# A nanobody against dynein light chain

The target was dynein light chain from Ochrophyta, a small subunit of the dynein motor. Its site combined helices, strands and loops, with hydrophobic patches among charged residues.

Target sequence: MNEDLPPISEKEMRKLMSKALIKHTDMPQEMATETLEVITMAVDKFLNNKNYEAASLLIKNTLDKKFGLTWHCAVGEGFGFDVTCQNRYLIYVFYGNVGVVCYKC

Starting nanobody: EVQLVESGGGLVQPGGSLTLSCAASGFSISFRVMAWYRQAPGKKRELVAGINFLLDTVYMDSVKGRFTISRDNAKNSVYLQMNSLRAEDTAVYYCATVKNPFIGLLGLPLEYLWGQGTLVTVSS

Backbone model:
């Protein structure tokens, strides 16, 4: 954290960011925060060529290393899903118009 | 390596115009909130303008009508067009983004990725 920013400045930035959506998660907050950082980095890396398979692999491999085997991930525009997985290991978000689901079994 | 690199700063007379550019590398800005901040000597860094991926914008009151933020996702770049410049606009201008776009929904403090800054001097 480089320095305190004025409260109005932070309020305006949060207002612009409100378009990101955490659709559902049962993760503890620290795990969710780390997973969202991984999701953001991976989607941003592969978005220009829409290589969602590569993004999903990067997310899965990173989560396997951070939180233990075995993670599964889907990245795409327009999908539904239903999974039964370990409690506290599921997250589903929309980042821009891309949906991402991560879960551990 | 992810980074933001600003350019276009310089010396300009009051009433003049200047265009700042910010090029992102190592990541796509396409879904991100991008912002320009500025810091004058002895003052706290302040938000000048911000833009999200839907092209919603915010501006600080003192620059409304004079400055325009824009983005070009194909060039992975953000711009600040500054018109009708005044002496009080003198500052180092920084391009920025929030590292985790979901962090505001979690109620946690924002963490920023900053560029190195480009100096704008408005002087007679």
């Amino acid at each position: 954290m480089n320095e305190d920013l004025p409260p109005i400045s932070e309020k305006e930035m949060r207002k612009l960011m409100s378009k990101a959506l955490i659709k559902h998660t049962d993760m503890p907050q620290e795990m969710a925060t780390e997973t969202l950082e991984v999701i953001t980095m991976a989607v941003d890396k592969f978005l220009n060529n829409k290589n969602y398979e590569a993004a999903s692999l990067l997310i899965k491999n990173t989560l396997d290393k951070k939180f233990g085997l075995t993670w599964h991930c889907a990245v795409g525009e327009g999908f539904g899903f239903d999974v039964t997985c370990q409690n506290r290991y599921l997250i589903y978000v929309f980042y821009g118009n891309v949906g991402v689901v991560c879960y551990k079994c | 390596e992810v980074q933001l690199v600003e350019s276009g700063g310089g010396l300009v007379q009051p009433g003049g115009s200047l265009t700042l550019s910010c090029a992102a590398s190592g990541f796509s800005i396409s879904f991100r909130v991008m912002a320009w901040y500025r810091q004058a000597p002895g003052k706290k860094r302040e938000l000048v303008a911000g833009i999200n991926f839907l092209l919603d914008t915010v501006y600080m009151d003192s620059v409304k009508g004079r400055f325009t933020i824009s983005r070009d996702n194909a060039k992975n770049s953000v711009y600040l067009q500054m018109n009708s410049l005044r002496a009080e606009d003198t500052a180092v201008y920084y391009c920025a983004t929030v590292k985790n776009p979901f962090i505001g929904l979690l109620g946690l403090p924002l963490e920023y990725l900053w560029g190195q800054g480009t100096l704008v001097t408005v002087s007679s």

All structures and binding effects here were predicted by computer, not measured. Residues are numbered sequentially along each chain. Every replacement was made in the nanobody, and each mutant was compared with the parent, the best design so far.

## Mutant 1

Glycine in place of Phe102 and leucine in place of Ile103, both in CDR3, lowered predicted affinity. Phe102 had nestled among the target's Leu21, Ile22, Leu36, Val93 and Tyr95, whereas Ile103 made only glancing contact. The mutant could not be placed reliably, but losing the ring was the likelier cause.

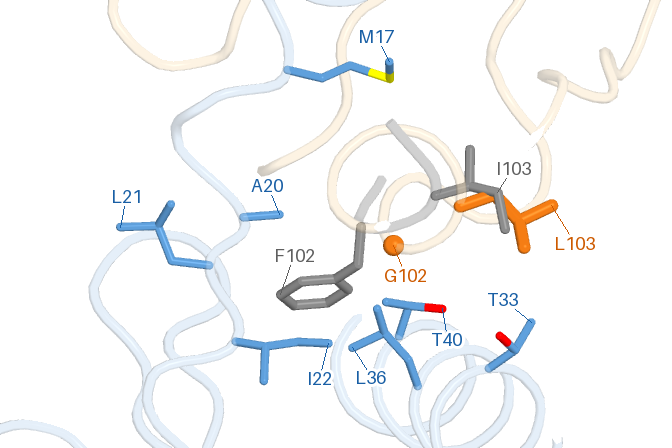
Glycine in place of Phe102 and leucine in place of Ile103 (old side chains gray, new orange), near target Leu21, Ile22 and Leu36 (blue). Throughout, dashed lines are the polar contacts of just the one model drawn; only those that persist from model to model count as bonds in the text.

## Mutant 2

In CDR1, leucine in place of Val33 and phenylalanine in place of Ala35 were predicted to destabilize the complex greatly. Both original residues had rested against target Met13. No dependable structure emerged; perhaps the larger side chains crowded that helix.

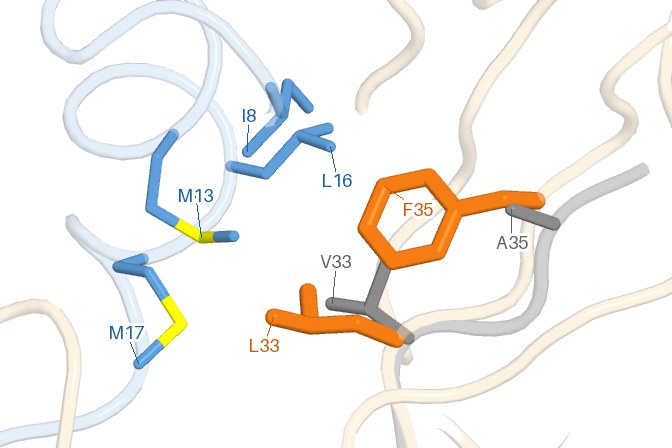
Leucine in place of Val33 and phenylalanine in place of Ala35, near target Met13, Leu16 and Met17.

## Mutant 3

Valine in place of Phe31 (CDR1) and phenylalanine in place of Tyr112 (CDR3) were predicted to diminish binding. Phe31 had covered the target's Leu47 and Tyr95 through Val98, while Tyr112 met target Leu5. Valine may have been too small, though the mutant's binding geometry was uncertain.

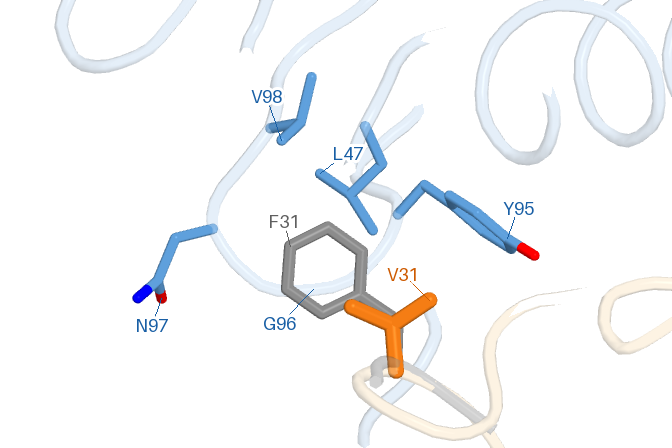
Valine in place of Phe31, near target Leu47, Tyr95 and Val98.

## Mutant 4

With glutamate in place of Phe53 (CDR2) and serine in place of Ile103, predicted affinity was higher, and this mutant became the parent. Glu53 lay against target Lys19, plausibly complementing its charge, while Ser103 stayed peripheral. The gain came although nanobody Leu106 lost its contacts with target Gln29 and Thr33.

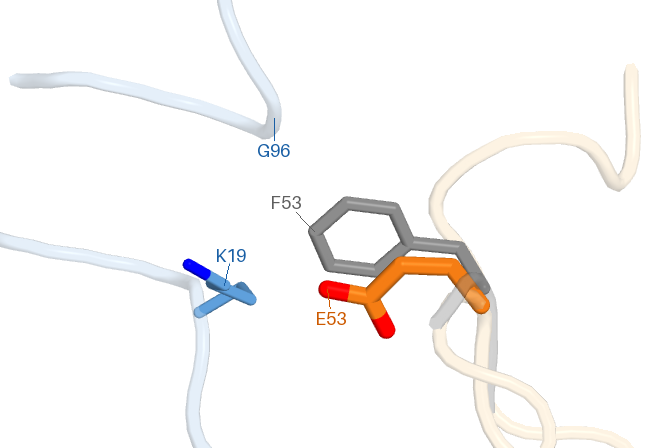
Glutamate in place of Phe53, near target Lys19 and Gly96.

## Mutant 5

Valine in place of Ser30 (CDR1) and asparagine in place of Phe102 sharply lowered predicted affinity. Ser30 had only grazed target Leu47. There was no trustworthy structure to inspect, but polar asparagine probably suited Phe102's hydrophobic pocket poorly.

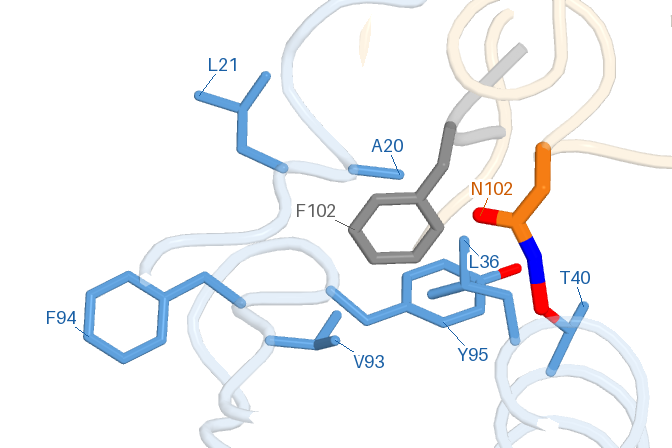
Asparagine in place of Phe102, near target Leu21, Leu36 and Tyr95.

## Mutant 6

Histidine in place of Asn52 (CDR2) and phenylalanine in place of Leu108 (CDR3) were predicted to destabilize the complex. Both kept their hydrogen bonds, to target Leu16 and Arg14 respectively, and added packing against target Lys19 and Gln29. These contacts did not explain the decline.

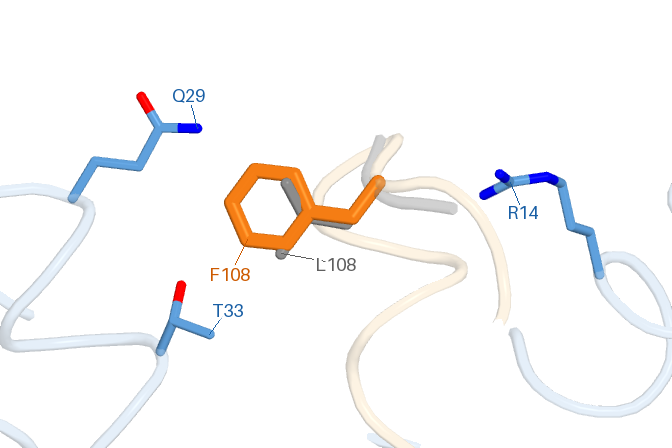
Phenylalanine in place of Leu108, near target Arg14, Gln29 and Thr33.

## Mutant 7

With tyrosine in place of Gly26 (CDR1) and arginine in place of Asn100 (CDR3), predicted affinity was much lower. Arg100 gained a salt bridge to target Glu37, but nanobody Ser28 lost its backbone hydrogen bond to target Asp44 and its packing against target Leu47. Nanobody Phe102 also left target Ile22. Those losses may have outweighed the new bridge.

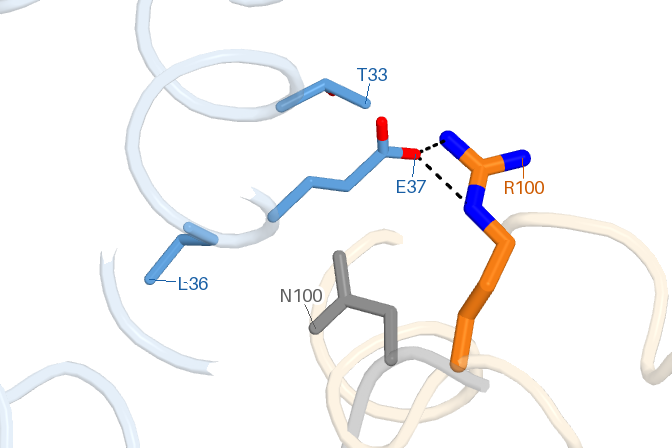
Arginine in place of Asn100, near target Thr33, Leu36 and Glu37.

## Mutant 8

Asparagine in place of Glu53 and valine in place of Gly104 (CDR3) were predicted to diminish binding. Val104 settled against target Arg14 and Met17, but nanobody residues 53 and 54 both stopped packing against target Lys19, possibly the costlier change.

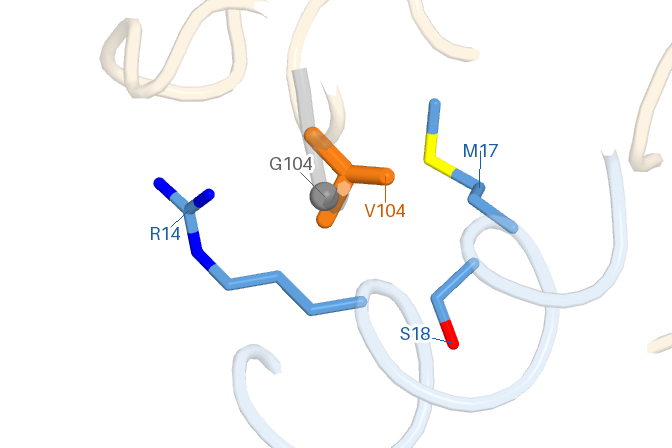
Valine in place of Gly104, near target Arg14 and Met17.

## Mutant 9

Isoleucine in place of Leu108 and arginine in place of Pro109 were predicted to boost binding, and both CDR3 replacements were carried forward. Ile108 kept the backbone hydrogen bond to target Arg14, while nanobody Leu106 took over packing against target Thr33. Arg109 only brushed target Glu3 and Glu10, though charge attraction may have helped.

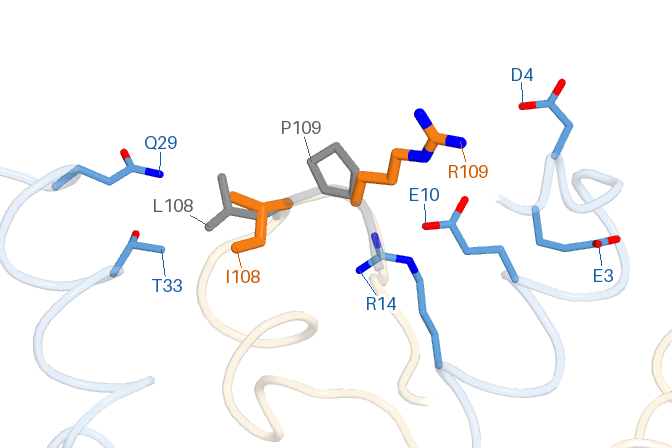
Isoleucine in place of Leu108 and arginine in place of Pro109, near target Glu3, Glu10 and Arg14.

## Mutant 10

Aspartate in place of Gly26 and valine in place of Leu54 (CDR2) left predicted affinity essentially unchanged, so the parent stayed. A faint contact with target Lys45 vanished, packing against target Lys19 loosened, and nanobody Ser28 lost a hydrogen bond to target Asn48, apparently at little net cost.

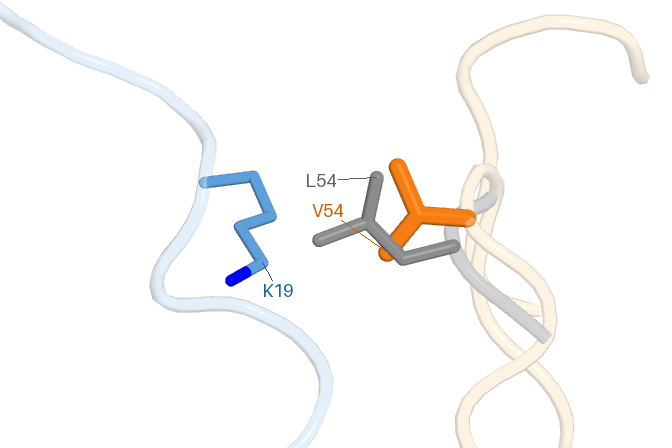
Valine in place of Leu54, near target Lys19.

## Mutant 11

Asparagine in place of Glu53, valine in place of Gly104 and leucine in place of Ile108 lowered predicted affinity. Leu108 preserved the backbone hydrogen bond. As in mutant 8, Val104 gained packing while Asn53 let go of target Lys19, again suggesting that glutamate was useful, although contacts elsewhere also disappeared.

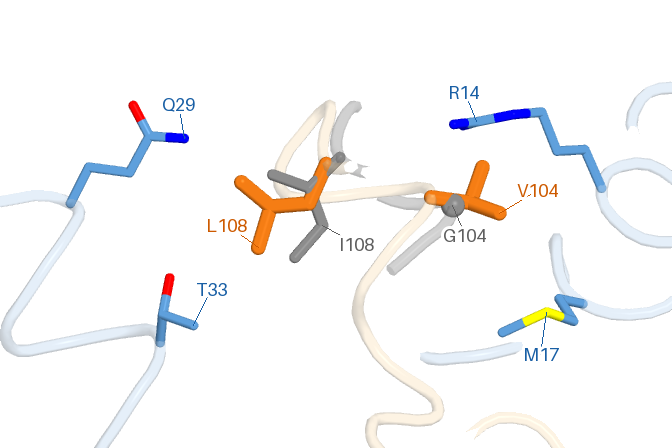
Leucine in place of Ile108 and valine in place of Gly104, near target Arg14 and Met17.

## Mutant 12

Valine in place of Phe31, phenylalanine in place of Val33 and leucine in place of Glu53 were predicted to diminish binding severely. No reliable arrangement was found. Reduced coverage of target Leu47, crowding at target Met13 and lost charge beside target Lys19 were all possible causes.

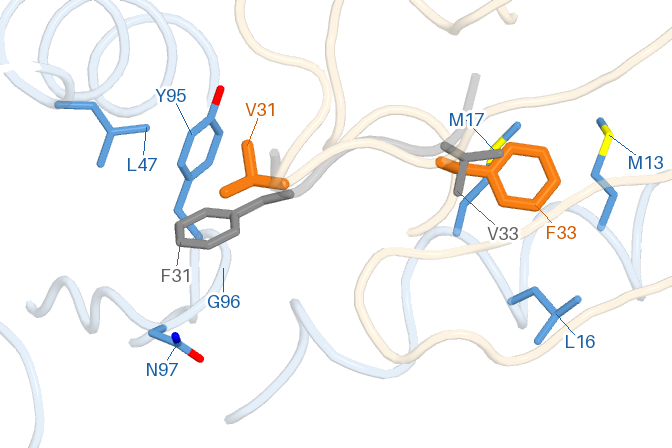
Valine in place of Phe31 and phenylalanine in place of Val33, near target Met13, Leu47 and Tyr95.

## Mutant 13

With glutamate in place of Leu54, valine in place of Gly104 and proline in place of Arg109, predicted affinity held roughly steady, and the parent was retained. Val104's packing against target Arg14 and Met17 may have offset lost contacts with target Lys19, Glu3 and Glu10.

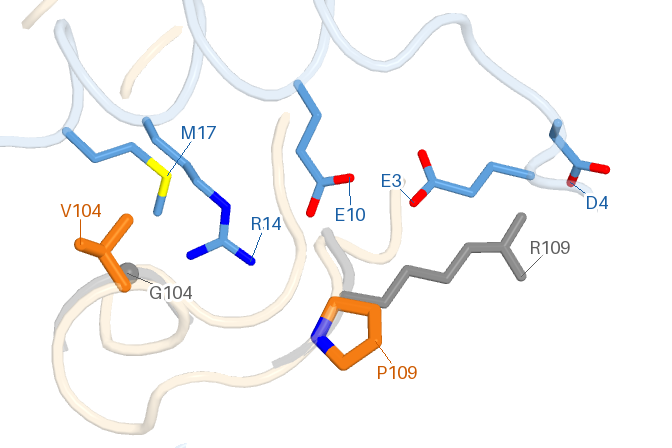
Proline in place of Arg109 and valine in place of Gly104, near target Glu10, Arg14 and Met17.

## Mutant 14

Alanine in place of Arg32 (CDR1) and proline in place of Arg109 were predicted to destabilize the complex strongly. Alanine removed the salt bridge to target Asp44. Because proline cost only light contacts and had been tolerated in mutant 13, the broken bridge was the likelier cause.

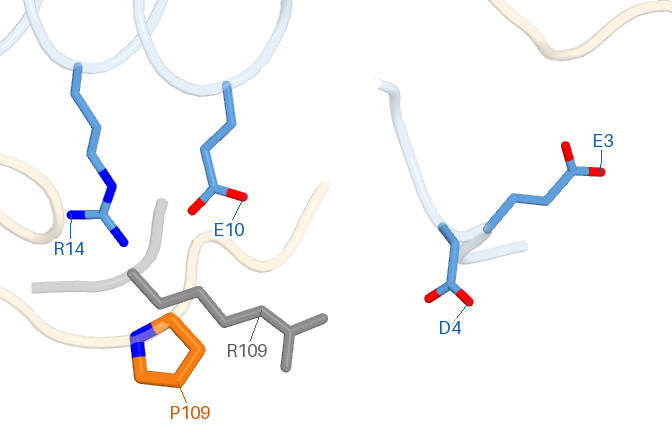
Proline in place of Arg109, near target Glu3, Glu10 and Arg14.

## Mutant 15

Glutamate in place of both Val33 and Leu54, with alanine in place of Gly104, was predicted to stabilize the complex, making this mutant the parent. Glu54 formed a salt bridge with target Lys19, absent in mutant 13, and Ala104 leaned on target Arg14 and Met17. Glu33 gave up target Met13 but still met target Leu16 and Met17, presumably through its methylene groups. Nanobody Asn100 also gained a hydrogen bond to the backbone of target Thr33. No replacement could be credited alone.

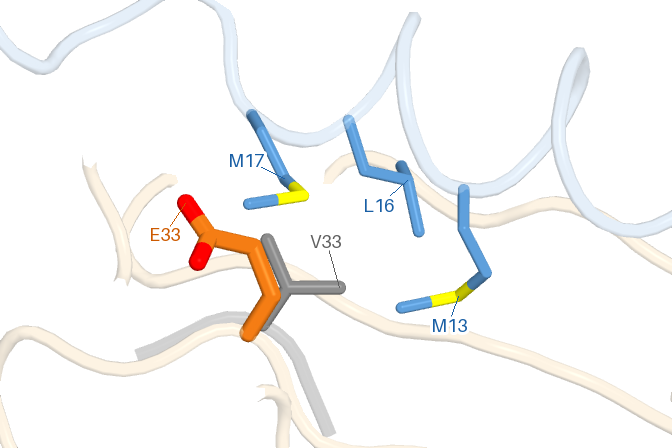
Glutamate in place of Val33, near target Met13, Leu16 and Met17.

## Mutant 16

Histidine in place of Ser28 (CDR1) and methionine in place of Pro101 (CDR3) gave far lower predicted affinity. Ser28 had hydrogen-bonded to target Asp44 and Asn48, and Pro101 had sat against target Thr40 and Tyr95. The mutant's placement was unresolved; added bulk or lost loop rigidity may have spoiled the fit.

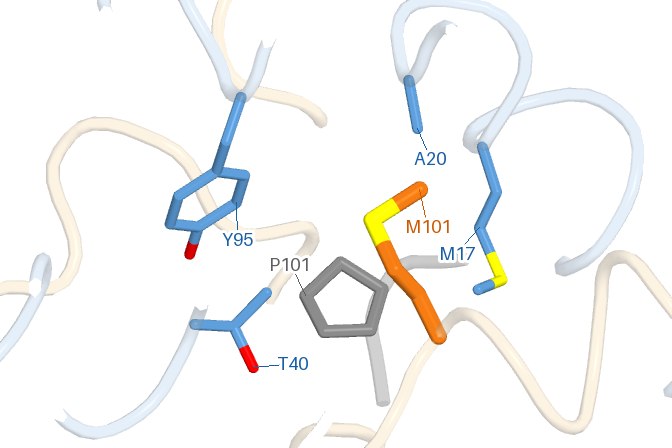
Methionine in place of Pro101, overlaid on the parent's pose, near target Thr40 and Tyr95.

## Mutant 17

Lysine in place of Arg32, tyrosine in place of Glu53 and glutamine in place of Leu106 (CDR3) were predicted to diminish binding. Lys32 maintained the bridge to target Asp44, and Tyr53 contacted target Lys19 without an opposing charge. Gln106 traded packing against target Thr33 and Leu36, plus a backbone hydrogen bond to target Gln29, for a hydrogen bond to Thr33, perhaps a poor exchange.

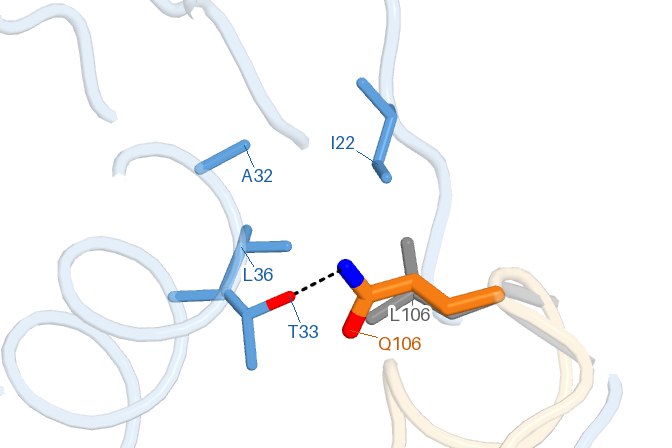
Glutamine in place of Leu106, near target Ile22, Thr33 and Leu36.

## Mutant 18

Proline in place of Ser30 and glutamine in place of Arg109 made little difference to predicted affinity, and neither was kept. Pro30 gained packing against target Leu47, possibly balancing lost contacts with target Glu3, Glu10 and Lys19.

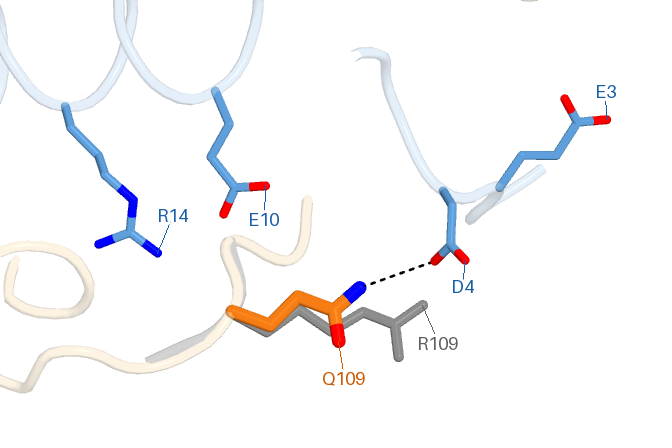
Glutamine in place of Arg109, near target Glu3, Glu10 and Arg14.

## What this target wants from a binder

Mutant 15 was the best design, with far higher predicted affinity than the start. Its accumulated replacements were Glu33, Glu53, Glu54, Ser103, Ala104, Ile108 and Arg109.

Final sequence: EVQLVESGGGLVQPGGSLTLSCAASGFSISFREMAWYRQAPGKKRELVAGINEELDTVYMDSVKGRFTISRDNAKNSVYLQMNSLRAEDTAVYYCATVKNPFSALLGIRLEYLWGQGTLVTVSS

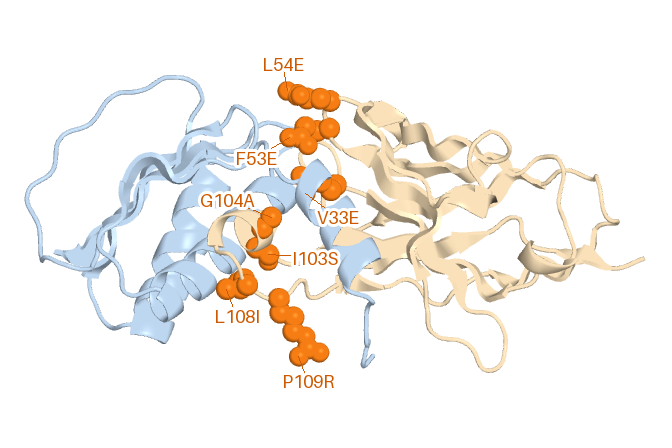
The final complex, with the target pale blue, the nanobody pale orange and replaced side chains as orange spheres.

The predictions favored a nanobody with aromatic Phe31 and Phe102 on the hydrophobic surface around target Tyr95, supported by nonpolar Pro101 and Leu106. At target Asp44, they favored a positive side chain at nanobody position 32 and the backbone hydrogen bond from Ser28. Glutamates at nanobody positions 53 and 54 appeared to suit target Lys19, as a small nonpolar residue at 104 suited target Arg14 and Met17.

The predictions disfavored mutants that shrank those aromatic anchors, removed the charge at nanobody position 32 or 53, or put bulky hydrophobic residues at 33 and 35. Extra contacts alone did not ensure higher predicted affinity. Because replacements always came in combination, each of these preferences remained an inference.